# Substitutions in a nanobody against a CENP-V/GFA domain protein

The target was a CENP-V/GFA domain-containing protein from Pseudomonadota.

Target sequence: MSEKYFATGQCLCGKISYTIFAPPRVMSQCHCDDCRKATGTGHASNAFFKQQDVQIIGEPRSYDSVADSGSIVTRYFCPVCGSLLFGALGGIKNVLAVAVGSLDDSSWFKPSVIVYNKRKPHWDFMDPDIPTYAEMPPSVVKK

Starting nanobody, numbered sequentially: EVQLVESGGGVVQPGGSLRLSCVASRIDFSEVFMAWYRQTPGNQRDWLATINPRSYTGYADSVKGRFTVSRDNAKNTVYLQMNSLRPEDTALYYCRDYLGSYWGQGTLVTVSS

Folding the sequences together gives this model.
């Protein structure tokens, strides 16, 4: 492939990899219980892309959960090494969240929002300059 | 409910070629990844190829260079061109909404040794 790309990433074992061809629409961090349990740390860090701008090699396995909103969240991980790679949010069509920890170079990641701060563990220090909300933002309309 | 219908399977000699088709309905076809898988008796389905909405493709090592996935969004159809077929390619072939849960019924490909 000689085409210009924005970013690449992969799981720990390399069996699943991806290429991203355009900048993210949104970058965020979340402390909700599901995000902490799915990542095994104090928060998830996600960059959200149009699905059409992402190409995936390999086959991730998926797990569905029901968010507080009632929407289905599908998380995609490598069945061999367990790495969390992607998320799909019910009610938000054609968007794919990419777990920032799976990127080959994440130096461009600059989240614009932190959500579910009421669930943040005391040991999980975050950038105080990022707009932070106890839950989802007060005027949230499902995006 | 989403429907995916595969066709184009059959019997072919080693070294031969086949083209599989999968027609999708009741799905926003132009907006989703499509994928091809195959399954032999007693085994799980194996991923072969993906194609994203902009026709970027990815392939499993076992078929790279021999198989080509393509799509025609006007016809809601994804294709798998299979060249240089081998007896070990004998399987039931499925298309799938790759990030979803919908599968076709499968089309049988037999490569006679």
């Amino acid at each position: 492939m000689s085409e210009k790309y924005f970013a690449t990433g992969q799981c720990l074992c390399g069996k699943i990899s991806y290429t991203i061809f355009a900048p993210p629409r949104v970058m965020s961090q979340c402390h909700c219980d599901d995000c902490r349990k799915a990542t095994g740390t104090g928060h998830a860090s996600n960059a959200f892309f149009k699905q059409q701008d992402v190409q995936i090699i390999g086959e991730p396995r998926s797990y569905d959960s029901v968010a507080d909103s009632g929407s289905i969240v599908t998380r995609y991980f490598c069945p061999v090494c367990g790495s969390l790679l992607f998320g799909a949010l019910g009610g938000i069509k054609n968007v794919l969240a990419v777990a920032v920890g799976s990127l080959d170079d994440s130096s461009w990641f600059k989240p614009s929002v932190i959500v579910y701060n009421k669930r943040k563990p005391h040991w999980d220090f975050m950038d105080p300059d990022i707009p932070t909300y106890a839950e989802m933002p007060p005027s949230v309309v499902k995006k | 409910e989403v429907q995916l219908v595969e066709s184009g399977g059959g019997v072919v000699q080693p070294g031969g070629s086949l083209r599989l088709s999968c027609v999708a309905s009741r799905i926003d076809f132009s907006e989703v990844f499509m994928a091809w898988y195959r399954q032999t008796p007693g085994n799980q389905r194996d991923w072969l190829a993906t194609i994203n909405p902009r026709s970027y493709t990815g392939y499993a090592d076992s078929v790279k260079g021999r198989f080509t996935v393509s799509r025609d969004n006007a016809k809601n159809t994804v294709y798998l061109q299979m060249n240089s077929l081998r007896p070990e390619d004998t399987a039931l072939y499925y298309c799938r909404d790759y990030l979803g849960s919908y599968w076709g019924q499968g089309t049988l490909v037999t490569v006679s040794s």

All structures and effects on binding reported here were computed, not measured.

## CDR2 and the neighbouring CDR1

The first candidate carried p.Pro53Val in CDR2, where the proline rested against target Gln52. Predicted binding deteriorated versus the reference (the best design so far, here the starting nanobody). Valine still touched Gln52, so the loss may reflect proline's role in shaping the loop.

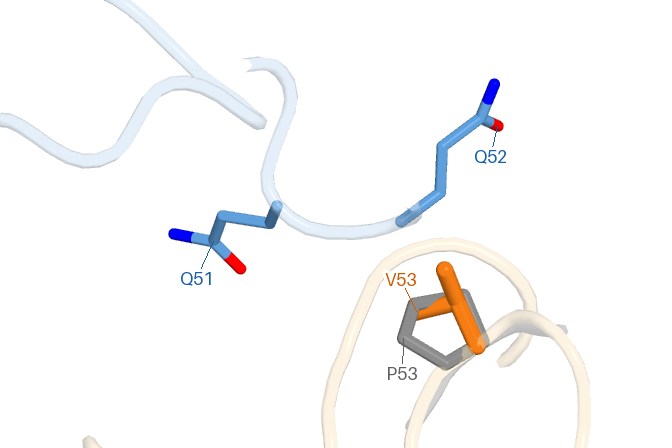
Substitution p.Pro53Val, with the old side chain gray, the new one orange, and target Gln51 and Gln52 blue. In every panel, a dashed line is a polar contact in that particular model; the description keeps to bonds found in a majority of the models.

In p.Glu31Leu with p.Thr50Met, the original CDR1 glutamate grazed target Gln51 and Asn94, and the CDR2 threonine's backbone hydrogen-bonded to target Gln55. Bearing both substitutions, the binder was predicted to bind much less strongly. It could not be placed reliably, and neither change could be blamed alone.

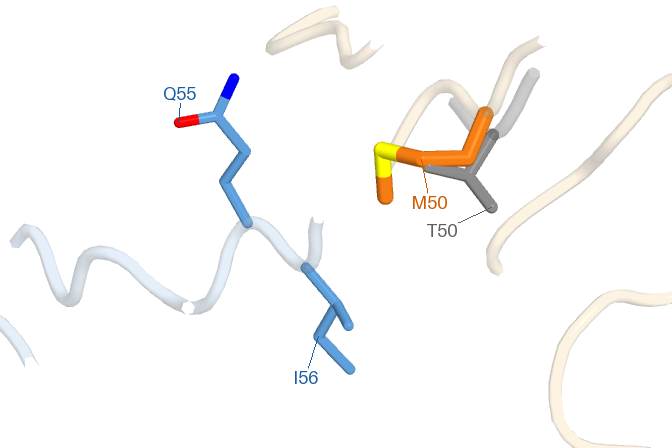
Substitution p.Thr50Met beside target Gln55 and Ile56.

Next, p.Phe33Asn replaced a CDR1 ring lying against target Gln51, Val54 and Ile56, while p.Thr57Val altered a CDR2 residue that brushed target Gln55. The pair greatly weakened modelled binding. No dependable complex emerged, plausibly because the small, polar asparagine could not cover that patch, although the valine may have contributed.

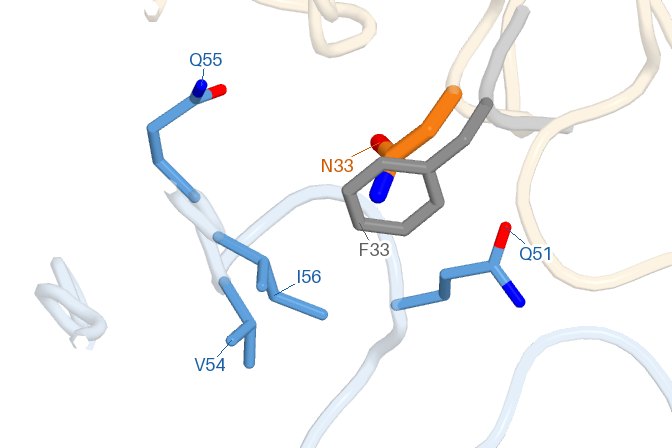
Substitution p.Phe33Asn with target Gln51, Val54, Gln55 and Ile56.

The CDR2 substitution p.Asn52His removed an amide that hydrogen-bonded to the backbone of target Gln52 and Val54. In terms of predicted binding, it was a large step backward. The binding mode became uncertain. Bonds to a backbone demand precise geometry, which a bulkier ring probably could not supply.

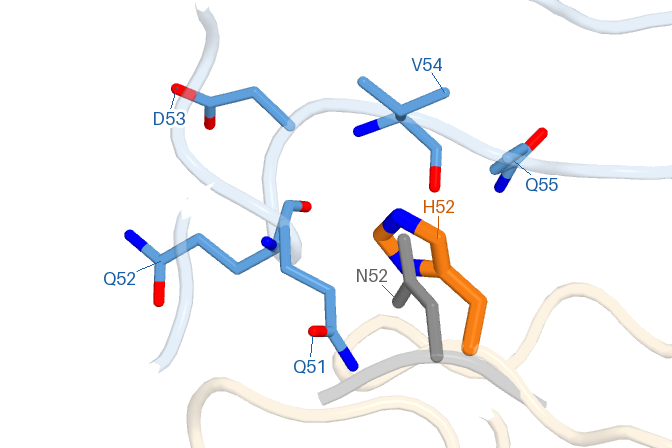
Substitution p.Asn52His along target residues Gln51 to Gln55.

With p.Phe33Arg, the ring covering target Gln51, Val54 and Ile56 was exchanged alone. This variant of the reference was computed to be a far weaker binder. It had no convincing placement, suggesting that the largely nonpolar patch tolerated a charged side chain poorly.

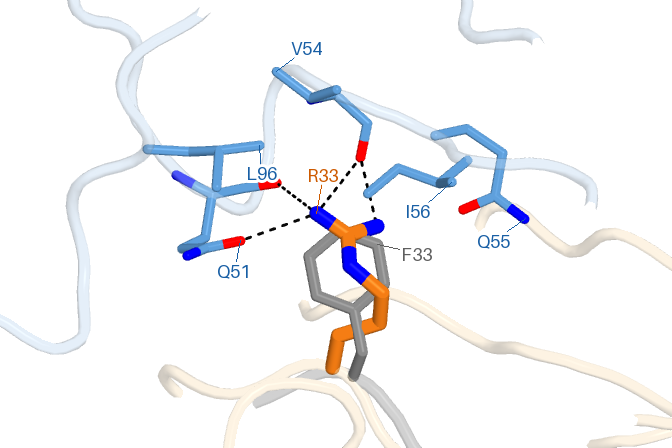
Substitution p.Phe33Arg near target Gln51, Val54, Ile56 and Leu96.

The substitution p.Pro53Phe put an aromatic residue in place of the proline touching target Gln52. Predicted binding fell sharply versus the reference. No reliable complex formed. As with valine, the loop may have missed proline's rigidity, with bulk adding a further penalty. The starting design remained the reference.

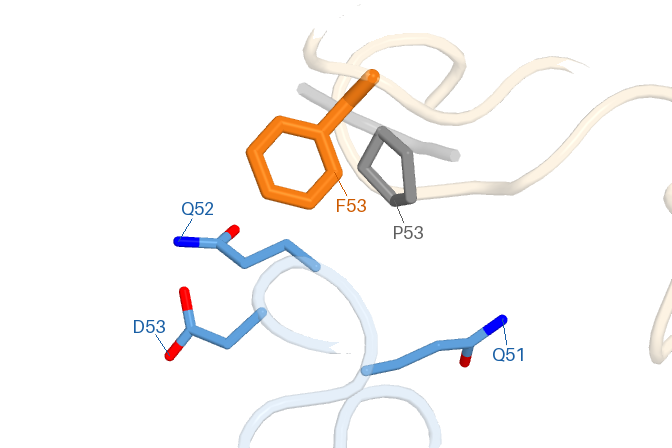
Substitution p.Pro53Phe beside target Gln51, Gln52 and Asp53.

## CDR3 and the CDR2 flanks

One candidate combined p.Thr50His with p.Leu99Val. The threonine's backbone bonded to target Gln55, while the CDR3 leucine met target Tyr76 through both packing and a backbone hydrogen bond. With both changes, the binder was expected to bind less strongly. It shifted on the target, bringing His50 against target Ile56 and Val99 against target Lys93. New contacts formed around target Gln51, but framework Tyr37 and Trp47 lost their packing with target Glu59 and Ile57, respectively.

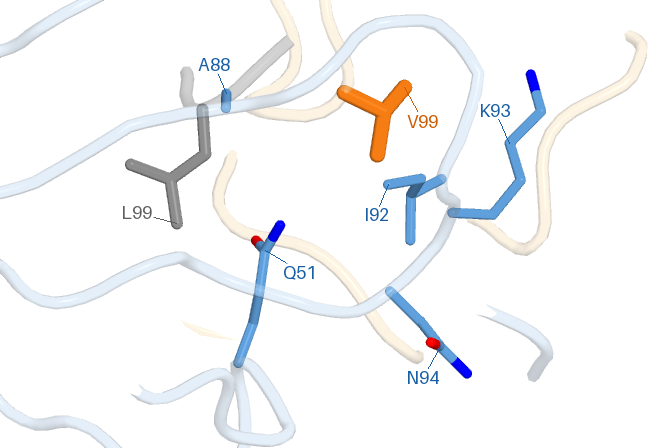
Substitution p.Leu99Val near target Gln51, Ile92, Lys93 and Asn94, with the old binder laid onto the new pose.

Made alone, p.Leu99Val shortened the side chain that lay against target Tyr76. It severely weakened predicted binding. No trustworthy arrangement was found, perhaps because valine branches close to the backbone and lacks leucine's reach. The histidine in the previous candidate had apparently softened this loss.

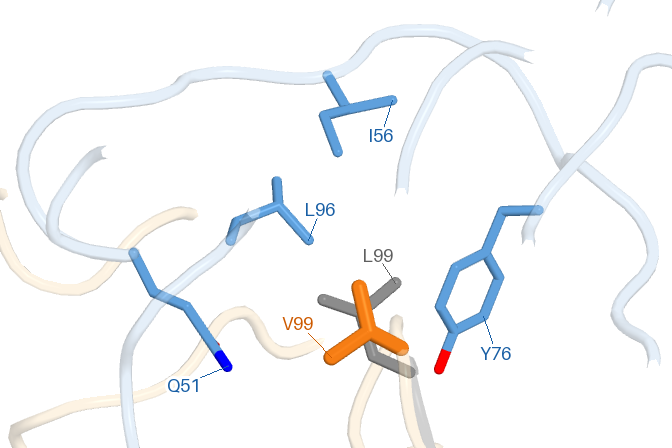
Substitution p.Leu99Val with target Gln51, Ile56, Tyr76 and Leu96.

In CDR2, p.Arg54Met accompanied p.Tyr56Trp. The arginine touched target Gln52 and formed a salt bridge with target Asp53. The tyrosine hydrogen-bonded to target Glu3, lay against target Phe21 and Gln55, and bonded to the latter through its backbone. For modelled binding, the pair was a major setback. The binder had no clear position, possibly because both polar side-chain interactions were disrupted at once.

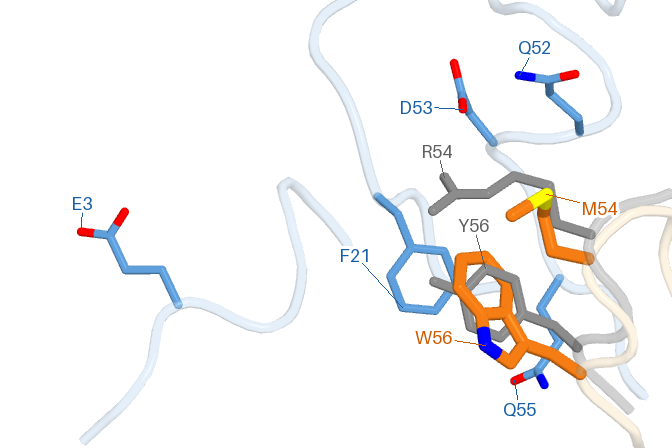
Substitutions p.Tyr56Trp and p.Arg54Met with target Glu3, Phe21, Gln52, Asp53 and Gln55.

The pair p.Tyr59His and p.Leu99Met changed a CDR2 tyrosine that skimmed target Ile57 and the leucine beside target Tyr76. This variant was predicted to be a weaker binder. His59 made no lasting target contact, whereas Met99 kept both Tyr76 interactions and also reached target Leu96. These contacts did not explain the loss, and the reference again stayed unchanged.

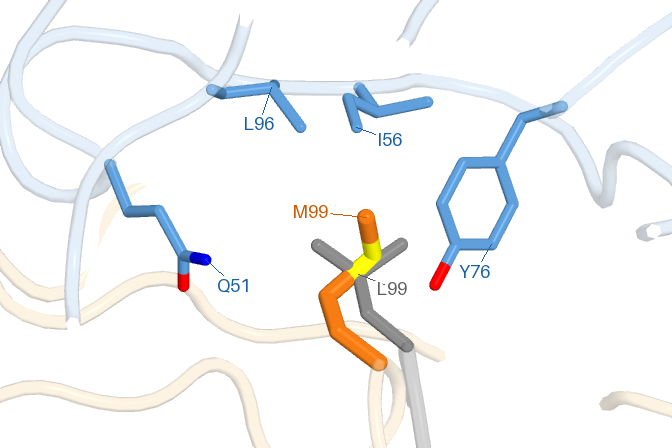
Substitution p.Leu99Met among target Gln51, Ile56, Tyr76 and Leu96.

## Loops facing target Gln51 to Ile56

In CDR1, p.Ser30Asp replaced a serine without stable target contact, and p.Phe33Leu replaced the ring on target Gln51, Val54 and Ile56. Predicted binding improved over the reference, and both substitutions were carried forward. Asp30 only grazed target Gln52, while Leu33 fitted against target Gln51, Gln55 and Ile56 and bonded through its backbone to Gln51. Binder Glu31 gained a backbone-to-backbone hydrogen bond with target Gln52, although binder Asn52 and Arg54 lost contacts with that residue. A smaller hydrophobic side chain may have let CDR1 settle closer, but neither substitution was tested alone.

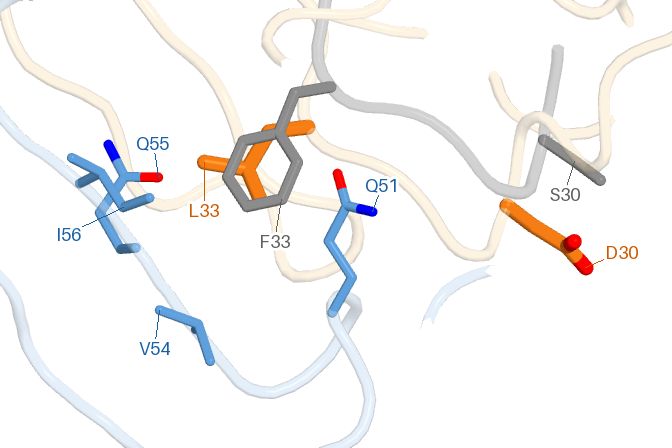
Substitutions p.Phe33Leu and p.Ser30Asp with target Gln51, Val54, Gln55 and Ile56.

Then p.Leu33Lys placed a charge where leucine met target Gln51, Gln55 and Ile56. Bearing lysine, the binder was computed to bind far less strongly. It lacked a credible placement, as had the asparagine and arginine candidates, which pointed to a need for a hydrophobic residue here.

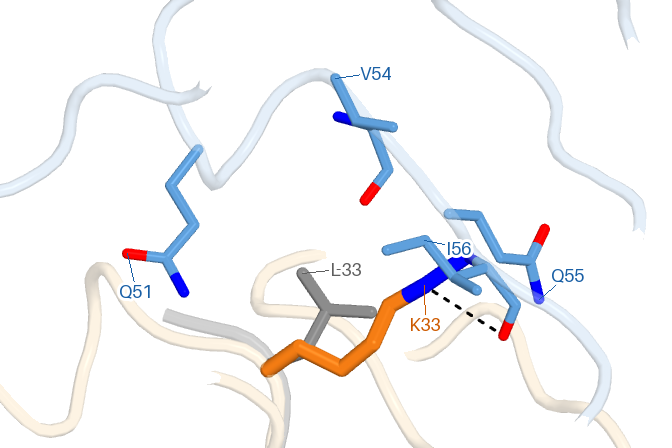
Substitution p.Leu33Lys facing target Gln51, Val54, Gln55 and Ile56.

The substitutions p.Arg54Gln and p.Ser55Gly altered adjacent CDR2 residues. The arginine now lay against target Phe21 while pairing with target Asp53, and the serine had no persistent contact. Together they strengthened predicted binding and entered the reference. Gln54 hydrogen-bonded to target Asp53 and the backbone of target Gln52, while Gly55 made no steady contact. The amide may have suited this edge better than a salt bridge, or glycine may have eased the turn.

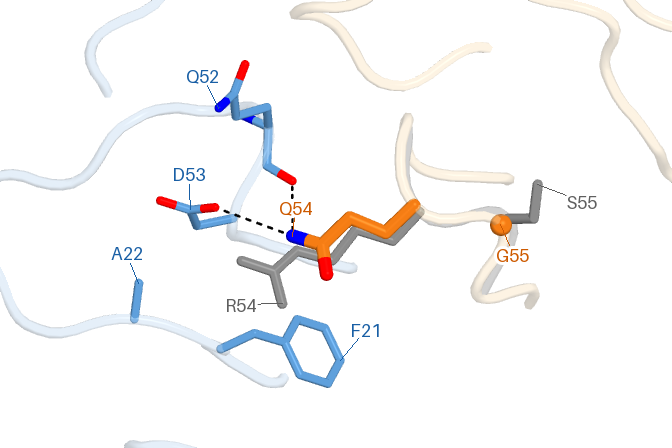
Substitutions p.Arg54Gln and p.Ser55Gly near target Phe21, Ala22, Gln52 and Asp53.

Another candidate joined p.Val32Asp, at a CDR1 valine resting on target Gln51, to p.Thr57Gln, at the threonine lightly touching target Gln55. In terms of computed binding, this was a long step backward. No dependable pose remained. Partly burying the aspartate's charge was a possible cause, though its effect was not isolated.

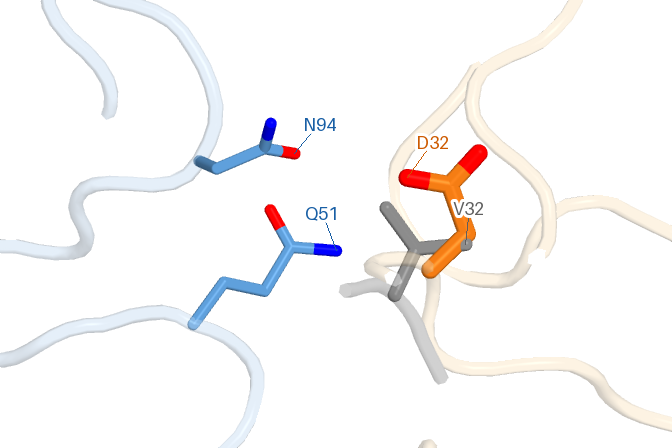
Substitution p.Val32Asp beside target Gln51 and Asn94.

## CDR2 hydrogen bonds and CDR3 packing

The pair p.Asn52Asp and p.Leu99Arg introduced two charges. The asparagine bonded to the backbone of target Val54 and touched target Gln55, and the leucine contacted target Tyr76 and Leu96. The variant was predicted to be a much weaker binder and was dropped. Its position was unresolved. Either change could have been responsible, since aspartate lacks asparagine's hydrogen-bond donor and arginine brings charge to a nonpolar surface.

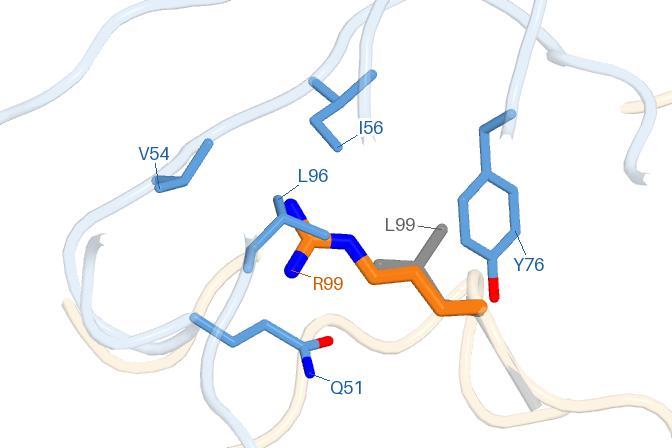
Substitution p.Leu99Arg near target Ile56, Tyr76 and Leu96, with the variant laid onto the reference pose.

With p.Asn52Gln and p.Gln54His, the same asparagine changed alongside the glutamine bonded to target Gln52 and Asp53. Modelled binding deteriorated steeply, and the reference was retained. No reliable structure resulted. Every candidate replacing binder Asn52 had fared badly, consistent with a need for its short amide, although only histidine was tested alone there.

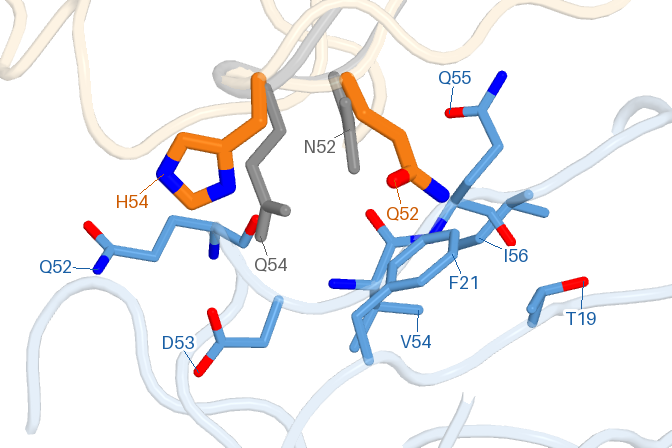
Substitutions p.Asn52Gln and p.Gln54His along target Gln52 to Ile56, with the variant laid onto the reference pose.

In CDR3, p.Tyr98Leu removed a ring that lay against target Ile56 and Pro60 and hydrogen-bonded to the backbone of target Gly58. Bearing this substitution, the binder was predicted to bind more strongly, and it became the reference. Leu98 kept the Ile56 contact, and binder Leu99 now reached that residue too. Binder Tyr37 and Thr50 lost side-chain hydrogen bonds, so closer hydrophobic packing may have outweighed the polar losses.

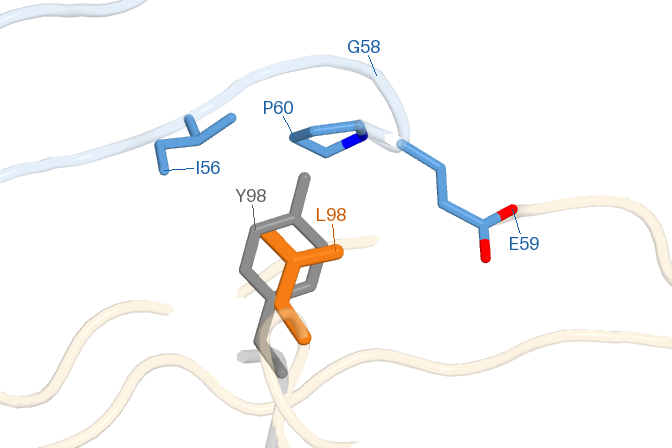
Substitution p.Tyr98Leu with target Ile56, Gly58, Glu59 and Pro60.

## The interface as a whole

The best design combined p.Ser30Asp, p.Phe33Leu, p.Arg54Gln, p.Ser55Gly and p.Tyr98Leu. It was predicted to bind far better than the starting nanobody, with a confidently modelled interface.

Final sequence: EVQLVESGGGVVQPGGSLRLSCVASRIDFDEVLMAWYRQTPGNQRDWLATINPQGYTGYADSVKGRFTVSRDNAKNTVYLQMNSLRPEDTALYYCRDLLGSYWGQGTLVTVSS

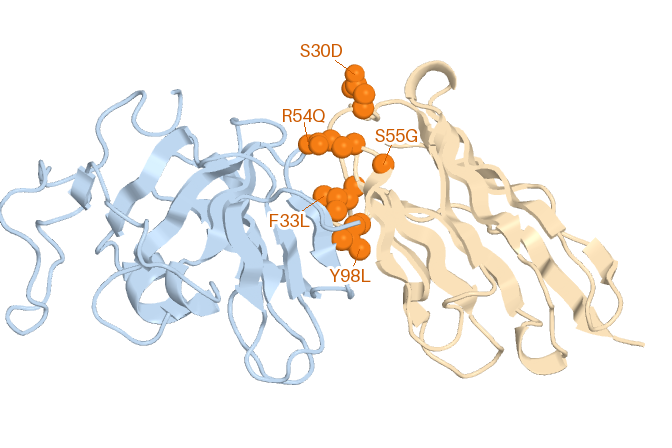
The final complex, with the target pale blue, the binder pale orange and the substituted side chains as orange spheres.

The predictions favored a binder that surrounded target Ile56 with medium-sized hydrophobic side chains: leucines at 33, 98 and 99, the last also reaching target Tyr76 and Leu96. Along target Gln52 to Gln55, they favored a CDR2 with a short amide at 52, proline at 53, and glutamine at 54 paired with glycine at 55, supported by backbone hydrogen bonds from binder Thr50 and Tyr56. Framework Tyr37 and Trp47 covered target Ile57 to Glu59. Salt bridges joined binder Arg96 to target Glu59 and binder Asp28 to target Lys93, although these framework and salt-bridge positions were never varied.

The predictions disfavored charged or polar residues at binder position 33, replacement of Asn52 or Pro53, and shortening of Leu99 to valine. Charges at binder positions 32 and 99 also appeared best avoided, though that evidence came only from paired substitutions.